Mutational variants of a nanobody against a bacterial hemerythrin-like domain

A protein surface that mixes many charges with only a few greasy patches is an awkward partner for a binder. The face considered here belongs to a hemerythrin-like domain-containing protein from bacteria, and it is formed mostly by helices with a short loop beside them. Acidic side chains dominate it, but two arginines sit among them, so a binder that simply carries positive charge meets repulsion as well as attraction. Between the charges lie a methionine, a leucine, a valine and a tyrosine, which offer modest apolar contact, and a few small polar residues that can hydrogen-bond. The chemical problem is to match each charge with its opposite while still filling the apolar gaps.

The binder is a nanobody, a single antibody domain that contacts its target mainly through three loops, CDR1, CDR2 and CDR3. Both chains are numbered sequentially from the first residue shown.

Target, hemerythrin-like domain-containing protein: MALKWKEQYSTGVWWQDKQHKELFDRLGMLLDALEHSRVREDISTLFEYLESYAIRHFSSEEASMERTGYSGRRAHSGEHRRFLQELAALKSEFEEAATLALIIKVQRQLAEWFVSHIGNMDKSLGAFLRAQEAKHEAVVNC
Starting nanobody: DVQLQESGGGLVQAGGSLRLSCAASGSTSRIVARGWWRQAPGKEREFVARIFTNGSTRLADSVKGRFTISIDSAENTLALQMNRLKPEDTAVYYCFALDSGRYWGQGTQVTVSS

Every structure here was predicted, and every verdict on binding was derived from interface scores computed on those predictions; nothing was measured. On the target, the acidic residues of the site are E22, D25, E41, D42 and E48, the basic ones R26 and R38, and the main apolar ones M29, V39, L46 and Y49. The starting nanobody had no reliably predicted placement on this surface, so its contacts could not be described. Each variant was compared with the running best, which at first was this starting design.

The first variant combined S56R in CDR2 with L98N and D99T in CDR3. What S56R, L98N and D99T together did to predicted binding was weaken it, and the starting design was retained. The mutations added a positive charge at 56, replaced an apolar side chain with a polar one at 98 and removed a negative charge at 99. Neither design had a dependable pose, so there were no contacts to explain the result.

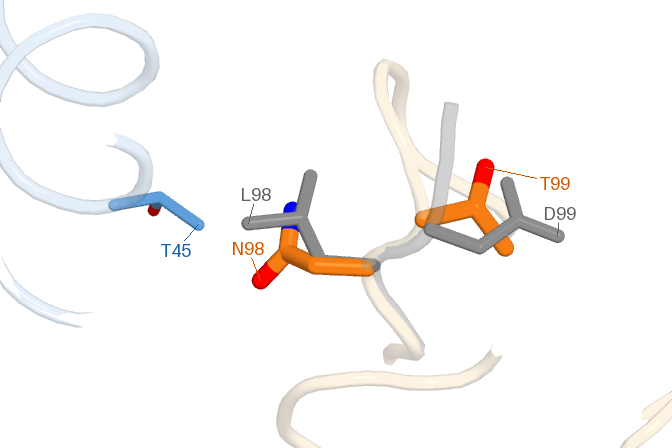
Close-up of the nanobody mutations L98N and D99T near target residue T45, with the old side chains in gray, the new ones in orange and the target in blue, the old binder being laid onto the new pose. The close-ups each come from a single predicted structure, whose polar contacts are dashed; the discussion ignores those that don't recur across predictions.

The next variant carried one mutation, R30D in CDR1. The R30D mutant was predicted to bind the target less avidly than the running best, and it was not carried forward. Again no trustworthy contacts existed on either side of the change. The mutation reversed a charge, however, and an aspartate facing a largely acidic surface would probably be repelled, which is consistent with the outcome.

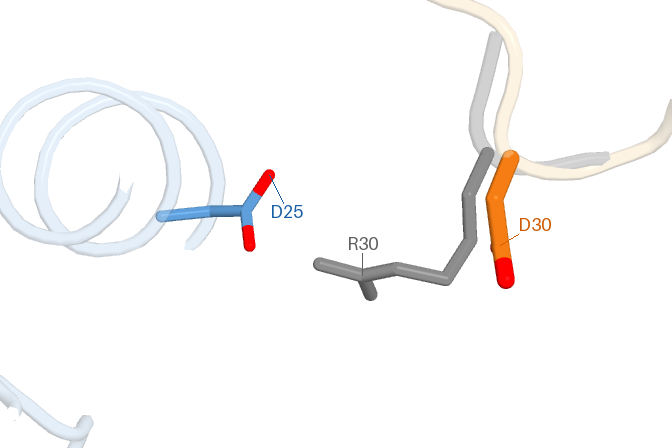
Close-up of the nanobody mutation R30D near target residue D25.

R30N and V32E, both in CDR1, were then tested with D99Y in CDR3. The computed entry for R30N, V32E and D99Y listed their joint effect on binding as unfavorable, and the starting design stayed in place. R30N removed a positive charge, V32E put a negative charge where an apolar side chain had been, and D99Y exchanged an acid for an aromatic ring. Without a reliable pose before or after, the loss could not be assigned to any of them.

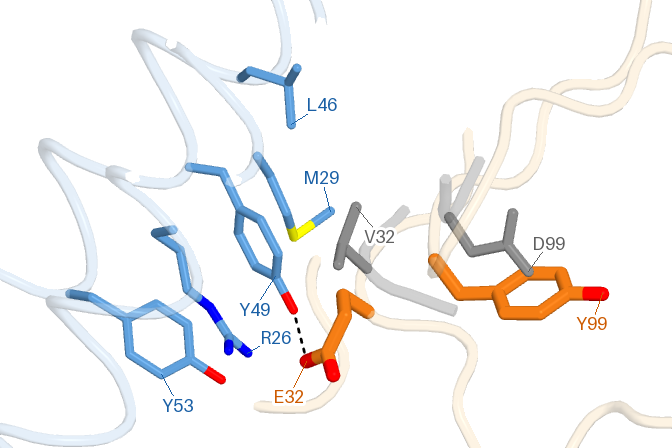
Close-up of the nanobody mutations V32E and D99Y near target residues R26, M29, L46, Y49 and Y53.

The following variant joined V32A in CDR1 to F52I and R58K in CDR2. Note on V32A, F52I and R58K: predicted binding went up, by a large margin, and this variant became the running best. A confident pose now appeared. The binder's A32 rested against Y49 of the target, I52 lay against E48, and K58 both contacted E41 and formed a salt bridge with it. The K58 pairing suits an acidic surface, but arginine could in principle make it too, and the three mutations were not separated, so the gain belongs to the set.

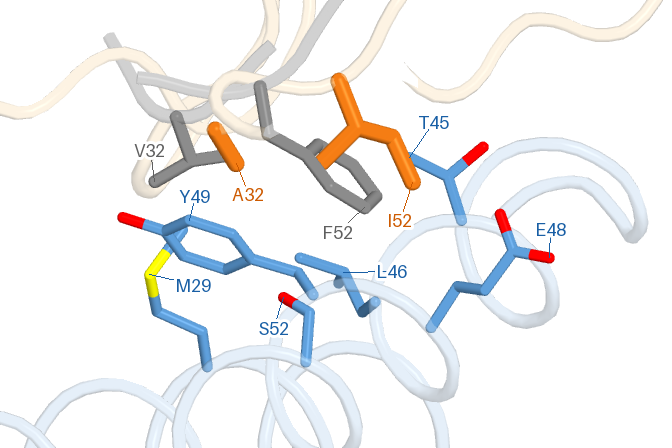
Close-up of the nanobody mutations V32A and F52I near target residues M29, T45, L46, E48, Y49 and S52.

From this new design, I31H in CDR1, I52V in CDR2 and D99E in CDR3 were introduced together. What I31H, I52V and D99E did to predicted binding was weaken it, and the running best was unchanged. I31 had made only a marginal contact with Y49, and H31 made none that persisted. I52 had sat firmly against E48, whereas V52 touched T45 and E48 only lightly. Position 99 kept the same slight contact with M29. The smaller valine probably filled its space less well, although its share of the loss was not isolated.

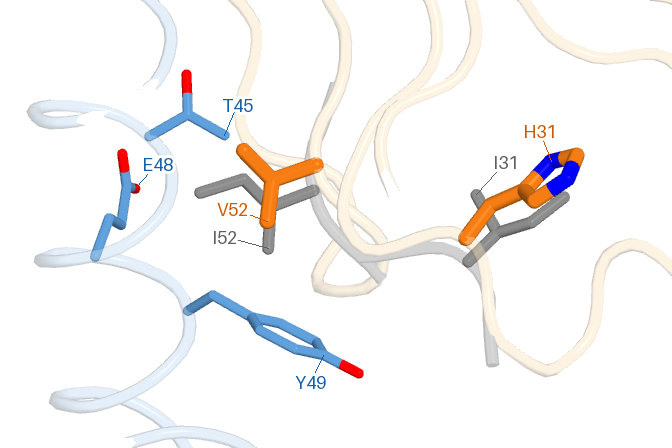
Close-up of the nanobody mutations I52V and I31H near target residues T45, E48 and Y49.

R50W, in CDR2, was tested alone. The R50W mutant was predicted to bind the target far less avidly than the running best, which was kept. In the running best, R50 hydrogen-bonded to T45 and formed a salt bridge with E48. With tryptophan there, the confident pose disappeared. Tryptophan is large and uncharged, so it could not replace the salt bridge, and this loss is the likeliest cause.

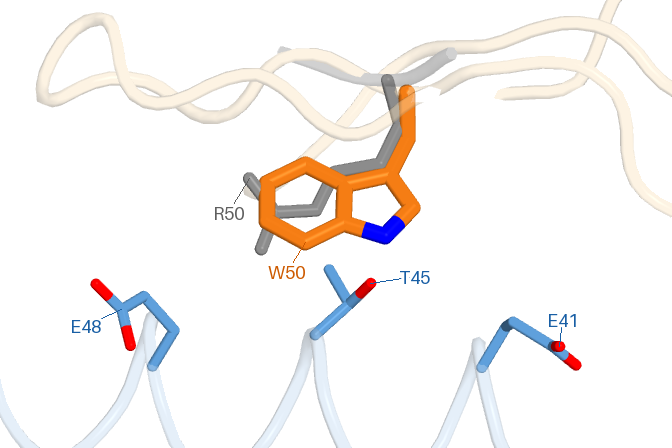
Close-up of the nanobody mutation R50W near target residues E41, T45 and E48.

S100G, in CDR3, was likewise a single mutation. The computed entry for S100G listed its effect on binding as essentially null, and S100 was retained. The backbone of residue 100 hydrogen-bonded to R38 of the target before and after the change. The serine side chain had made no contact of its own, so its removal presumably cost little.

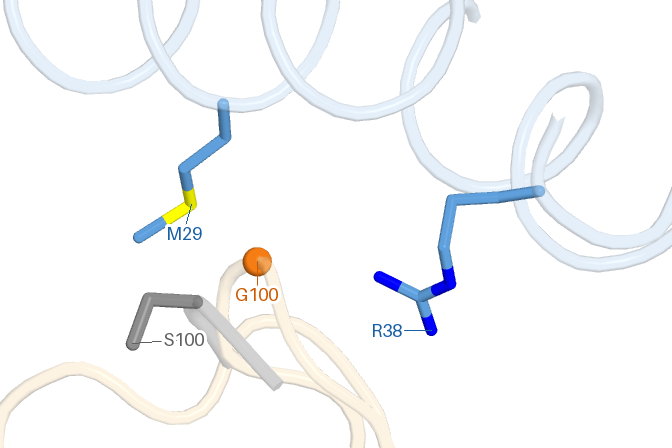
Close-up of the nanobody mutation S100G near target residues M29 and R38.

The same position was then changed to arginine. Note on S100R: predicted binding went up, and the mutation was carried forward. The backbone hydrogen bond to R38 remained, while the new side chain formed salt bridges with D25 and D32, hydrogen-bonded to the backbone of D25 and lay against M29. A long, positively charged side chain suits this acidic part of the target, and because the mutation stood alone, the predicted gain can be credited to it.

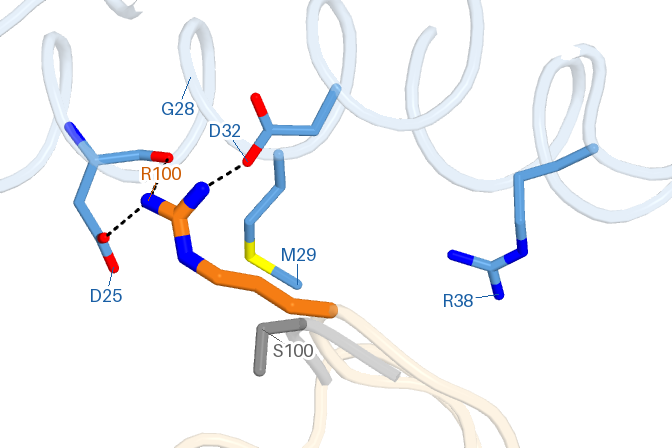
Close-up of the nanobody mutation S100R near target residues D25, G28, M29, D32 and R38.

I31V and R34M in CDR1 were next combined with D99S in CDR3. What I31V, R34M and D99S did to predicted binding was leave it about as it was, and they were not adopted. V31 kept the faint contact with Y49, and position 34 had no steady contact with either residue. At 99, slight contacts with M29 and R38 were reduced to one with M29, while the unchanged I52 gained contact with Y49. None of the three replaced side chains had held a strong contact, which probably explains the small effect.

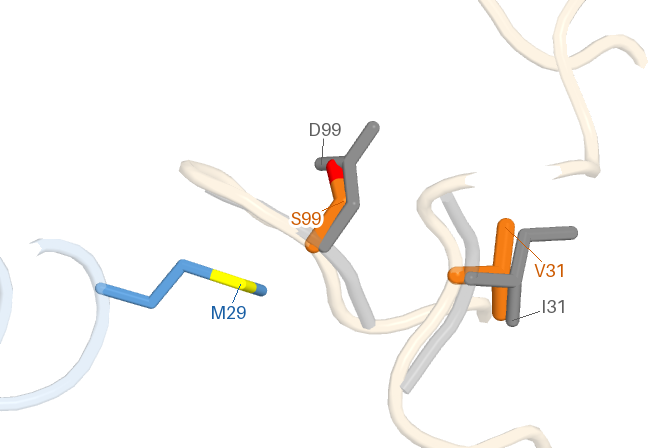
Close-up of the nanobody mutations D99S and I31V near target residue M29.

R30Q in CDR1, K58R in CDR2 and R102F in CDR3 formed the next set. The R30Q, K58R and R102F mutant was predicted to bind the target far less avidly than the running best, which stood. R30 had formed salt bridges with E22 and D25, K58 with E41, and R102 with D42, although R102 also lay near the like charge of R38. The variant had no confident pose. Since K58R preserved its charge, the positive charges lost at 30 and 102 are the more probable cause, but the mutations were not tested apart.

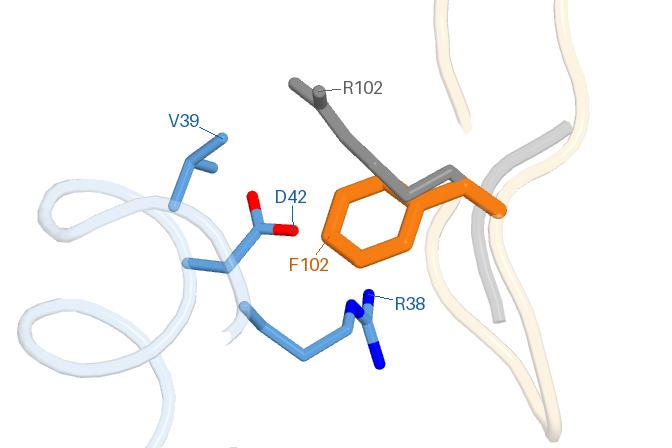
Close-up of the nanobody mutation R102F near target residues R38, V39 and D42, with the variant laid onto the earlier design's pose.

A32V in CDR1, I52L in CDR2 and R100S in CDR3 came next. The computed entry for A32V, I52L and R100S listed their effect on binding as unfavorable, and none was kept. Serine at 100 retained only the backbone hydrogen bond to R38, losing the arginine's salt bridges with D25 and D32. V32 moved from Y49 to M29, L52 made only light contact with T45 and Y49, and the unchanged R50 lost its hydrogen bond to T45. Losing the charge at 100 probably contributed, given the predicted gain when it was added alone.

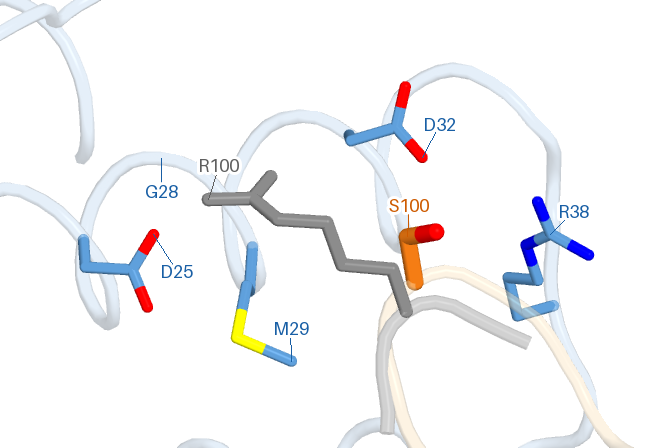
Close-up of the nanobody mutation R100S near target residues D25, G28, M29, D32 and R38.

The next variant paired A32I in CDR1 with G101D and R102K in CDR3. Note on A32I, G101D and R102K: predicted binding went up, and the variant became the running best. I32 reached R26, L46 and Y49, where A32 had met only Y49. K102 kept the salt bridge with D42 without lying close to R38, whereas D101 had no steady contact. Elsewhere, the backbone of R30 gained a hydrogen bond to R26 and N54 gained one to S52, while contacts from W37 to E41 and L98 to L46 were lost, as was the backbone bond from R100 to R38. The larger apolar side chain at 32 may have helped, but the set was not divided.

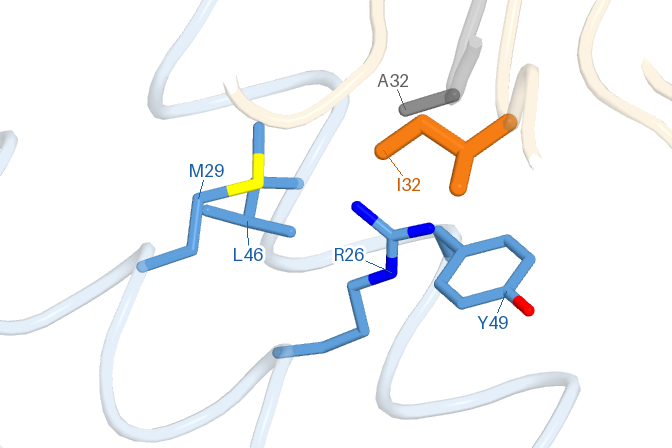
Close-up of the nanobody mutation A32I near target residues R26, M29, L46 and Y49.

Position 50 was revisited with R50H alone. What R50H did to predicted binding was weaken it severely, and R50 was retained. The arginine's hydrogen bond to T45 and salt bridge with E48 were again at stake, and the confident pose was lost. Histidine is shorter than arginine and often uncharged near neutral pH, so it was probably a poor substitute.

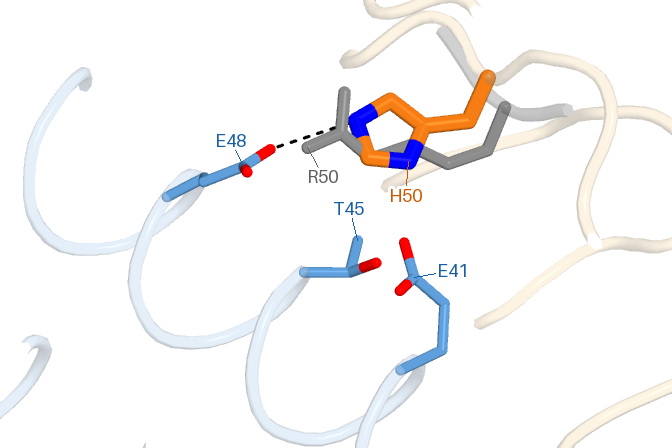
Close-up of the nanobody mutation R50H near target residues E41, T45 and E48.

I32L in CDR1, I52W in CDR2 and D99L in CDR3 were then combined. The I32L, I52W and D99L mutant was predicted to bind the target far less avidly than the running best, and it was set aside. I32 had contacted R26, L46 and Y49, I52 had lain against E48, and D99 had by now formed a salt bridge with R26. No reliable pose remained. Leucine at 99 could not pair with R26, a plausible part of the loss, but the other two mutations may have mattered as much.

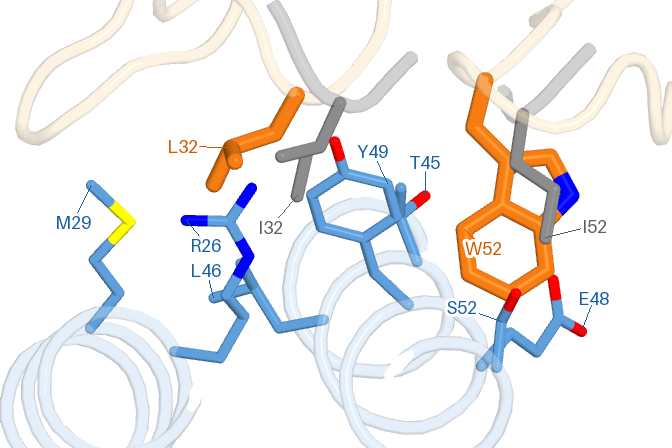
Close-up of the nanobody mutations I32L and I52W near target residues R26, M29, T45, L46, E48, Y49 and S52.

D99N, R100I and K102R, all in CDR3, made up a further set. The computed entry for D99N, R100I and K102R listed their effect on binding as strongly unfavorable, and the running best was unchanged. N99 lost the salt bridge with R26 and touched M29 only slightly. I100 lost the pairing with D25, leaving faint contacts with M29 and R38. R102 kept its salt bridge with D42 but not the closer packing. The unchanged R30 also lost its salt bridges with E22 and D25 and its backbone bond to R26, while W37 regained contact with E41. The loss of charge at 99 and 100 is the likeliest explanation, though the two were not separated.

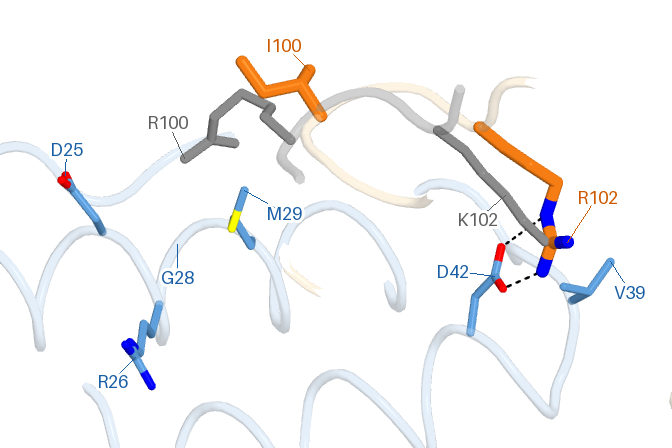
Close-up of the nanobody mutations R100I and K102R near target residues D25, R26, G28, M29, V39 and D42.

The best design overall was therefore the variant that introduced A32I, G101D and R102K, which also carried F52I, R58K and S100R from earlier rounds. It was predicted to bind far better than the starting nanobody, with a confident interface.

Final nanobody: DVQLQESGGGLVQAGGSLRLSCAASGSTSRIIARGWWRQAPGKEREFVARIITNGSTKLADSVKGRFTISIDSAENTLALQMNRLKPEDTAVYYCFALDRDKYWGQGTQVTVSS

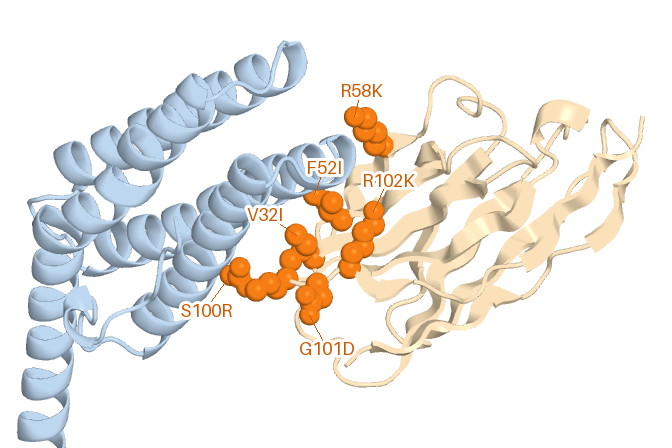
The whole final complex, with the target in pale blue, the binder in pale orange and the side chains that differ from the start shown as orange spheres.

The predictions favor a binder that answers this target's acids with well-placed positive charges. The clearest case is position 50, where arginine serves T45 and E48 and both single replacements, tryptophan and histidine, were predicted to be severely damaging. At 100, arginine facing D25 was favored over serine, and glycine was no better than serine. At 30, arginine sits between E22 and D25; aspartate there was disfavored even before a pose existed, and neutral replacements appeared only in weakened sets. Positions 58 and 102 also appear to need a positive charge, for E41 and D42; lysine is present at both in the best design, but its advantage over arginine was never isolated.

Negative charge seems useful only opposite R26, where D99 pairs in the final design. Serine at 99 was tolerated in a set tested before that pairing appeared, so the need for aspartate may depend on the surrounding design. Isoleucine is the best-supported choice at 52, against E48, and at 32, among R26, L46 and Y49, although every change at 52 and every informative comparison of apolar residues at 32 came in combination. What the predictions advise against is giving up the arginine at 50, placing acids against the acidic surface, and exchanging charged contacts for apolar or aromatic side chains.